The target is the phage head-tail joining protein from Lactobacillales.

Target sequence: MATFFVERYAEVGLNRLKEPIYQWQRDSDPVNGWFDMLTGDEASSTNSFIAESSHIFVTEDVTLDVSSQCRLYNNKSGLTFEITYVDNPVELDHHLEIYCKRVV

Starting binder sequence: DRRRVELRRAFRVNIVILASRLAEEGVEPDDVEGFSPEVRALIAEQRRIMAALREEDPEYYEHRRAFFREDFPALLELL

Modelled complex:
Amino acid sequence: MATFFVERYAEVGLNRLKEPIYQWQRDSDPVNGWFDMLTGDEASSTNSFIAESSHIFVTEDVTLDVSSQCRLYNNKSGLTFEITYVDNPVELDHHLEIYCKRVV
Amino acid sequence: DRRRVELRRAFRVNIVILASRLAEEGVEPDDVEGFSPEVRALIAEQRRIMAALREEDPEYYEHRRAFFREDFPALLELL
């Protein structure tokens, strides 16, 4: 199992010209799940966002407010992953499948 | 191959749910008598998925078993 933090690109204030300042804001609560690399068969999806992805993060936290505008941060490794696609594959809301790729 | 993709997905989903239920119920993987009916069903499903992976996607199966040994040794013995 792996632990990640969601980061969101959010307005945090105004500059001296009264223009919004945006910064990545890290959620305080961690998200636990299964982190795995995608292989060639999995990466050959017709969904172009899935095809761009190198990893998948699966979590049971279906209430997690997350989208492709967010990213995932692992505080043990210091690595950040850009979310490419978020899938809730069943209407029963049992889990989320979060596709992502590493940010340098 | 769609079959291998589906098996890997089933593995990931079922193991996340199983780990979450064990944590919520406060039951250690080696405390078999404490398992709820839901946990027992998830274990049986995980075993079924892993048996299929062993046969149809053995490279992934062995890779994931090696990972389990480091993080979930008691759960690995159960599965």

All structures here, and all verdicts on whether a change strengthens, weakens or preserves binding, are computed rather than measured.

Does R9V+F68L improve the binder's predicted affinity for the target?

Prediction: No, modelled affinity drops. In the starting design, binder Arg9 on helix 1 lies against target Pro89 and forms a salt bridge with Glu97, while binder Phe68 on helix 3 rests on target Trp34. The replacements remove a charge and an aromatic ring, and the variant cannot be placed reliably on the target. Either could be responsible. The starting design remains the reference, the best design so far.

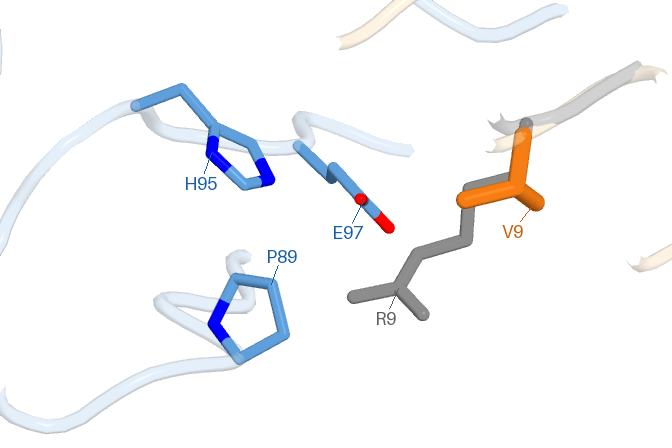
R9V is overlaid on the earlier pose near target Pro89, His95 and Glu97, with the old side chain gray, the new one orange and target residues blue. The close-ups each come from a single predicted structure, whose polar contacts are dashed; only those that persist from model to model count as bonds in the text.

Is predicted binding lost with V5H+V16T?

Prediction: Yes, computed binding declines sharply. In the reference, binder Val5 touches target Asp41 and Glu42, and binder Val16 sits among target Met1, Trp34, Val58, Thr59 and Glu60. The variant has no dependable binding geometry. A threonine hydroxyl may be unwelcome in the largely nonpolar surroundings of position 16, but its effect cannot be separated from that of the bulkier histidine.

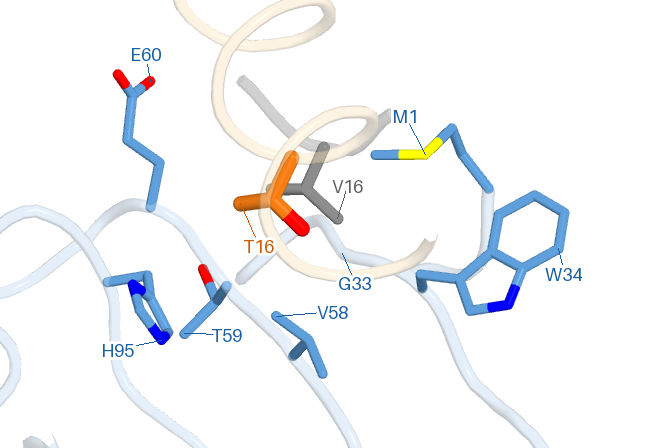
V16T is superimposed on the earlier pose among target residues including Trp34, Val58, Thr59 and Glu60.

How does predicted affinity change with F11W+R12E?

Prediction: Predicted affinity falls steeply. Binder Phe11 and Arg12 both lean on target Trp34. The arginine also contacts target Ile56 and Val58 and makes salt bridges with Asp36 and Glu42. The model finds no convincing placement for the variant. Glutamate would plausibly be repelled by those acids, although the larger ring at position 11 may contribute too.

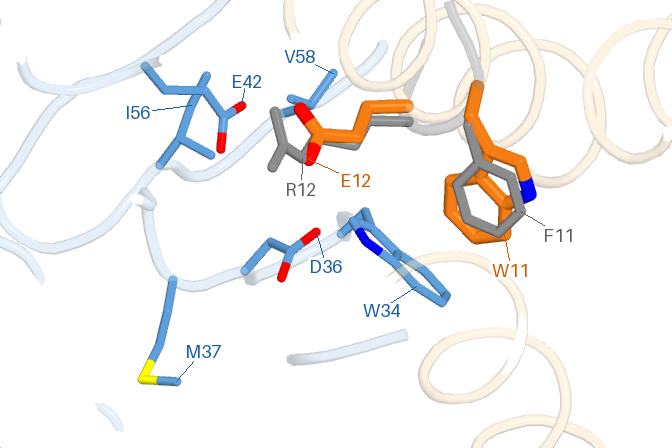
F11W+R12E is laid onto the earlier pose beside target Trp34, Asp36, Glu42, Ile56 and Val58.

Following F72Y, how does the binder compare with the reference?

Prediction: It is expected to bind comparably. Binder Phe72, in a loop, touches target Met1, whereas tyrosine keeps no consistent contact. The salt bridge from binder Arg21 to target Glu60 also disappears, which suggests that neither interaction is decisive here. The replacement is not carried forward.

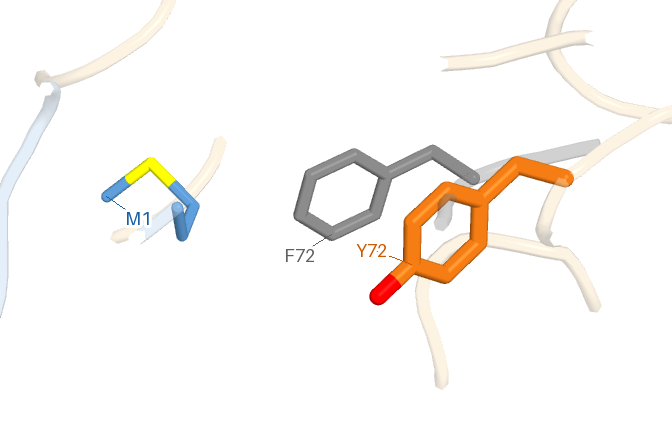
F72Y is shown with target Met1.

Does R12K improve predicted affinity for the target?

Prediction: No, computed affinity drops. Lysine retains the positive charge that binder Arg12 offers target Asp36 and Glu42, yet the variant's position on the target becomes uncertain. Charge alone appears insufficient. Arginine's flat guanidinium group can spread hydrogen bonds between acids and lie against a ring such as target Trp34, which lysine's compact amine probably does less well.

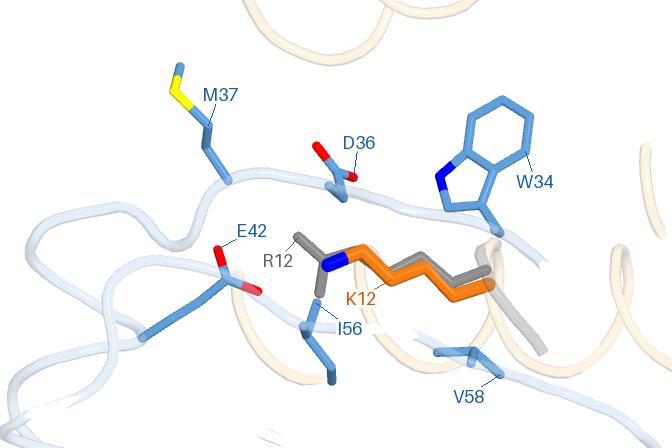
R12K is overlaid on the earlier pose with target Trp34, Asp36, Glu42, Ile56 and Val58.

Is predicted binding lost with I15T?

Prediction: Yes, modelled binding declines greatly. Binder Ile15 on helix 1 presses against target Trp34, and with threonine there, no trustworthy complex emerges. Threonine is smaller and more polar, so the likely cost is the loss of hydrophobic cover for the tryptophan ring.

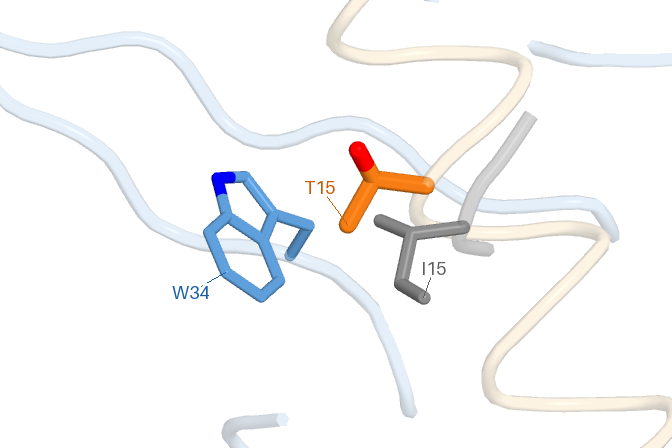
I15T is shown next to target Trp34.

What happens to predicted affinity with R64Q?

Prediction: Predicted affinity rises. Binder Arg64 on helix 3 lies against target Trp34 and forms a salt bridge with Asp36. Glutamine exchanges these for a hydrogen bond to the same aspartate. The contacts alone do not explain the gain, though a shorter, neutral side chain may fit more easily where binder Arg12 already engages that acid. This variant becomes the reference.

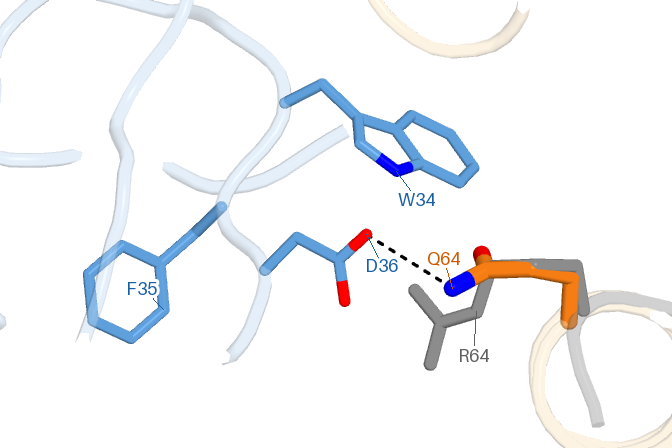
R64Q is shown with target Trp34, Phe35 and Asp36.

Following R12Y, how does binding compare with that of the reference?

Prediction: The variant is predicted to bind far worse. Tyrosine offers a ring for packing but cannot reproduce the salt bridges from binder Arg12 to target Asp36 and Glu42, and the model settles on no reliable arrangement. Together with the lysine result, this suggests that the site needs both arginine's charge and its shape.

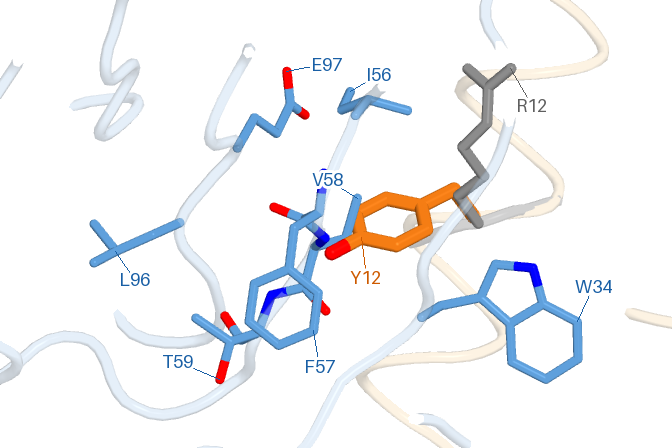
R12Y is superimposed on the earlier pose near target residues including Trp34, Ile56, Val58 and Glu97.

Does V13H+F72Y improve the binder's predicted affinity?

Prediction: No, modelled affinity is steady. Binder Val13 on helix 1 touches target His95. Histidine keeps that contact and adds a backbone hydrogen bond with it, plus a hydrogen bond to target Glu97. Binder Tyr72 again lets go of target Met1. The new bonds may only repay the cost of drawing polar groups out of water. Neither replacement is kept.

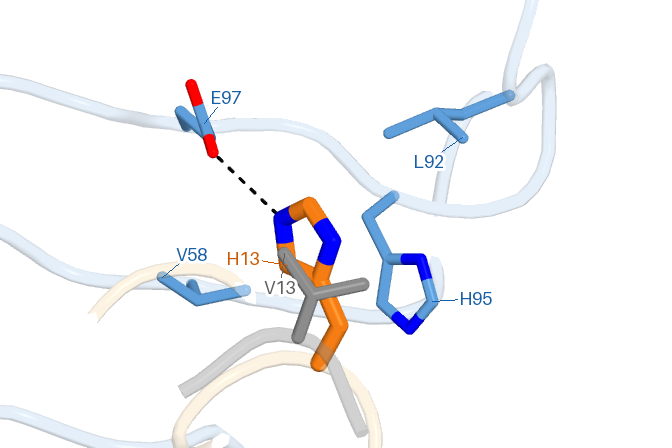
V13H is shown among target Val58, Leu92, His95 and Glu97.

Is predicted binding lost with I17N?

Prediction: Yes, computed binding declines. Binder Ile17 on helix 1 rests against target His94, while asparagine finds no lasting partner on the target. The nonpolar contact seems useful, and asparagine's lower tendency to form helices may add to the cost.

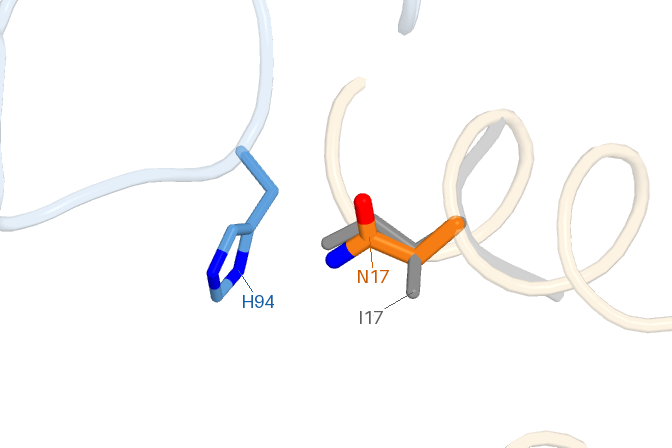
I17N is shown beside target His94.

How does predicted affinity respond to F68S?

Prediction: Predicted affinity holds steady. Binder Phe68 lies against target Trp34, which the small serine only grazes. Meanwhile, binder Val16 gains contact with target Gly33, and binder Gln64 gains a hydrogen bond to target Trp34. These adjustments may offset the missing ring. The reference keeps phenylalanine.

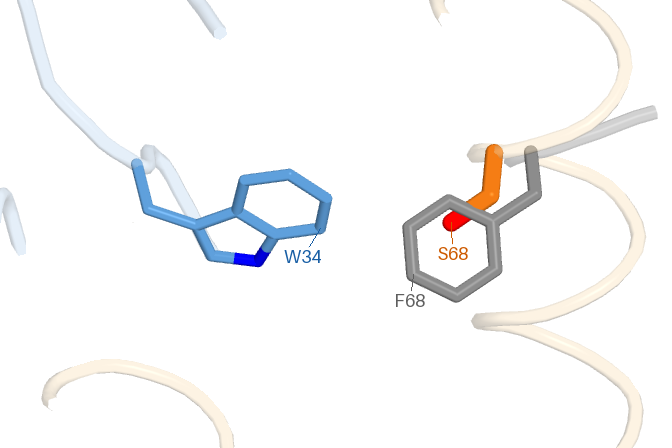
F68S is shown with target Trp34.

Following V16I, how does the binder compare with the reference?

Prediction: It is expected to bind worse. In the reference, binder Val16 nestles among target Trp34, Val58, Thr59 and Glu60, but isoleucine contacts target Met1 and Gly33 instead. Binder Asp1 also comes close to the similarly charged target Asp41. The site seems to fit valine closely enough that even an extra methylene group disturbs the packing.

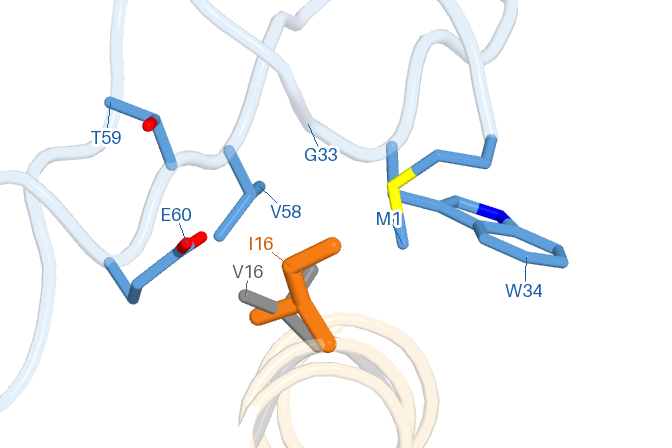
V16I is shown among target Met1, Gly33, Trp34, Val58, Thr59 and Glu60.

Does F67R improve predicted affinity for the target?

Prediction: Yes, computed affinity improves. Binder Phe67 on helix 3 contacts only target Trp34. Arginine preserves that contact while adding a hydrogen bond to the backbone of target Phe35 and a salt bridge with Asp36. Binder Ile17 also gains contact with target Glu60. Arginine probably suits this spot because it can lie along the ring and still deliver a charge to the nearby acid. The variant, which also carries R64Q, becomes the reference.

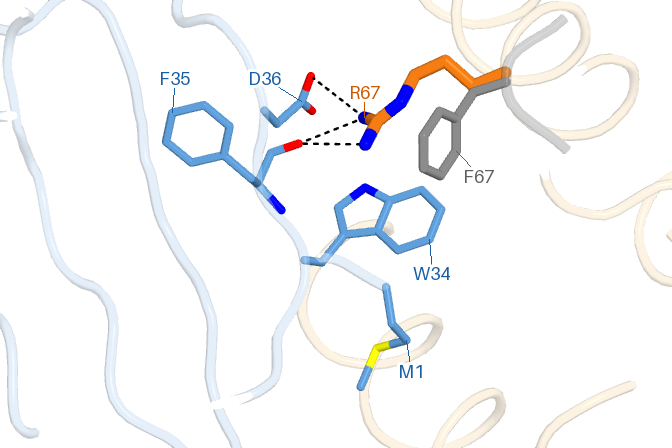
F67R is shown with target Met1, Trp34, Phe35 and Asp36.

Is predicted binding lost with A19L+H63R?

Prediction: No, modelled binding strengthens. On helix 1, binder Ala19 touches target Met1, and leucine reaches Trp34 as well. On helix 3, binder His63 only brushes target Asp36, whereas arginine forms a salt bridge with it and lies against target Met37.

Elsewhere, binder Arg8 gains a hydrogen bond to the backbone of target Thr39, and binder Arg4 loses its salt bridge with target Asp41. Target Glu60 loses contact with binder Ile17 and has the like charge of binder Glu24 nearby. Added hydrophobic cover and charge pairing could each help, but neither replacement is tested alone. Both enter the reference.

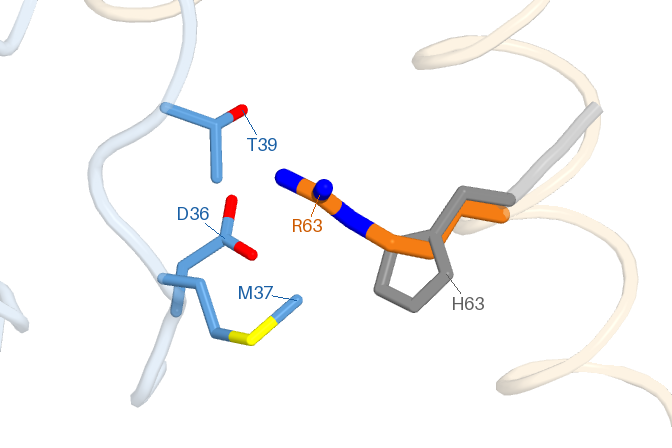
H63R is shown beside target Asp36, Met37 and Thr39.

What change in predicted affinity results from V13T?

Prediction: Predicted affinity stays about level. Threonine, close to valine in shape, maintains the contact with target His95 and adds a hydrogen bond to it. Binder Arg4 also regains its salt bridge with target Asp41. As with histidine at this position, extra polar bonding brings no clear advantage, and the reference keeps valine.

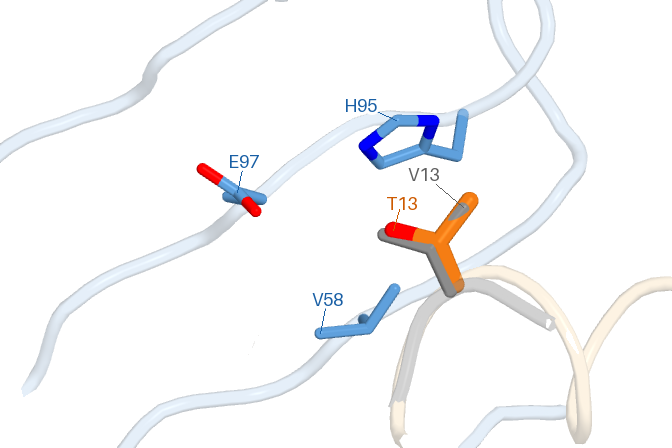
V13T is shown with target Val58, His95 and Glu97.

Following R12T, how does binding compare with that of the reference?

Prediction: The variant is predicted to bind much worse. Threonine still touches target Trp34 and Val58, but it gives up Ile56 and the salt bridges with Asp36 and Glu42. Binder Arg8 rearranges, pairing with target Asp41 and losing its bond to the Thr39 backbone, and binder Arg63 slips off target Met37. A short, neutral side chain apparently cannot span the nonpolar and acidic parts of this site.

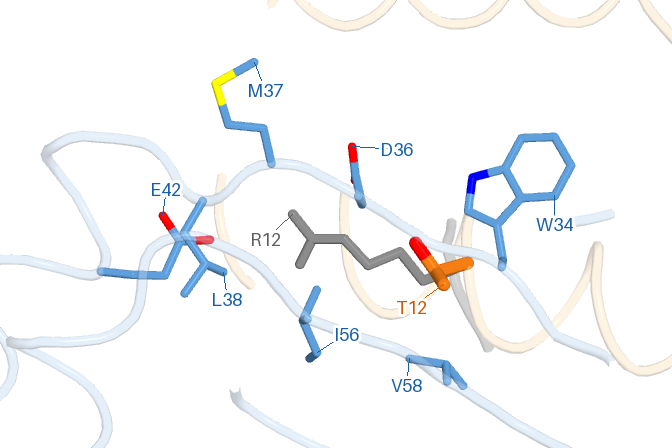
R12T is shown among target residues including Trp34, Asp36, Glu42, Ile56 and Val58.

Does D1L+Y60L improve the binder's predicted affinity?

Prediction: No, computed affinity drops sharply. Binder Asp1, at the chain's start, sits against target Asp41 despite their like charges, and leucine there makes no stable contact. Binder Tyr60 on helix 3 touches and hydrogen bonds to target Asp36, while leucine contacts target Thr39 instead. The binder shifts on the target: its Val5 leaves target Asp41 and Glu42, and its Arg8 loses the bond to the backbone of target Thr39. Losing the tyrosine's hydrogen bond is a plausible cause, but the paired replacements leave that unproven.

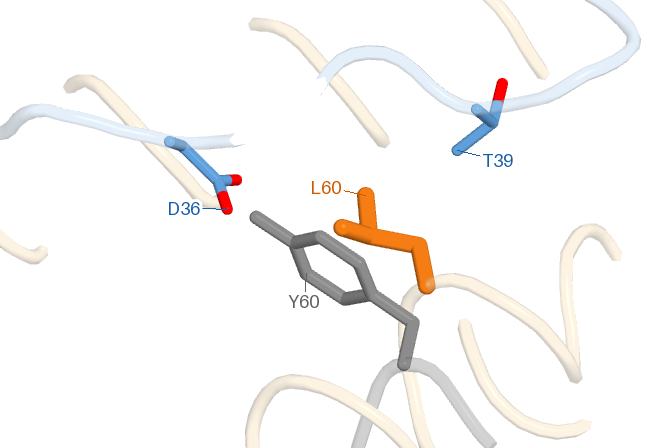
Y60L is shown with target Asp36 and Thr39.

The best design overall carries A19L+H63R+R64Q+F67R. It is predicted to bind far better than the starting design, and its interface is modelled with confidence.

Final binder sequence: DRRRVELRRAFRVNIVILLSRLAEEGVEPDDVEGFSPEVRALIAEQRRIMAALREEDPEYYERQRARFREDFPALLELL

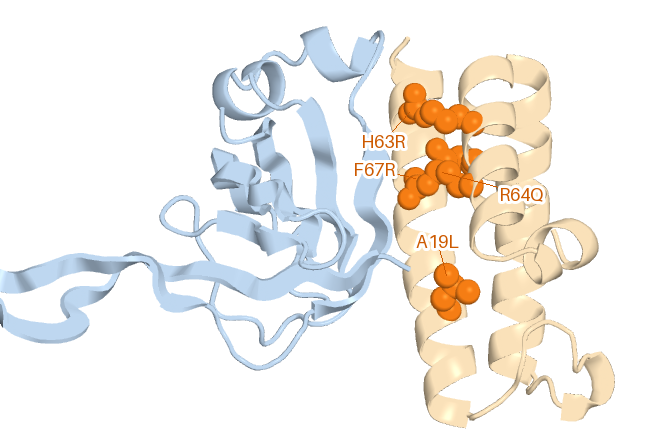
The whole final complex is shown with the target pale blue, the binder pale orange and the side chains that differ from the start as orange spheres.

The predictions favor a binder that surrounds target Trp34 with nonpolar surface and meets the nearby acids, Asp36 and Glu42, with positive charges and hydrogen bond donors. On binder helix 1, Arg12 does both jobs, and every variant that replaces it fares worse, even with lysine. The same helix does best with hydrophobic isoleucines at positions 15 and 17 and a compact valine at 16. Binder Arg8 and Arg9 add salt bridges, the former with target Glu42 and the latter with target Asp87 and Glu97.

On binder helix 3, the predictions favor side chains that bond to target Asp36: arginine at 67, neutral glutamine rather than arginine at 64, and probably tyrosine at 60. Arginine at 63 and leucine at 19 on helix 1 are favored as a pair. Binder positions 13, 68 and 72 appear more forgiving, accepting certain polar replacements with little predicted change. The changes to avoid are replacing binder Arg12, putting small polar residues at 15 or 17, and enlarging Val16. An extra hydrogen bond or salt bridge does not by itself ensure better predicted binding.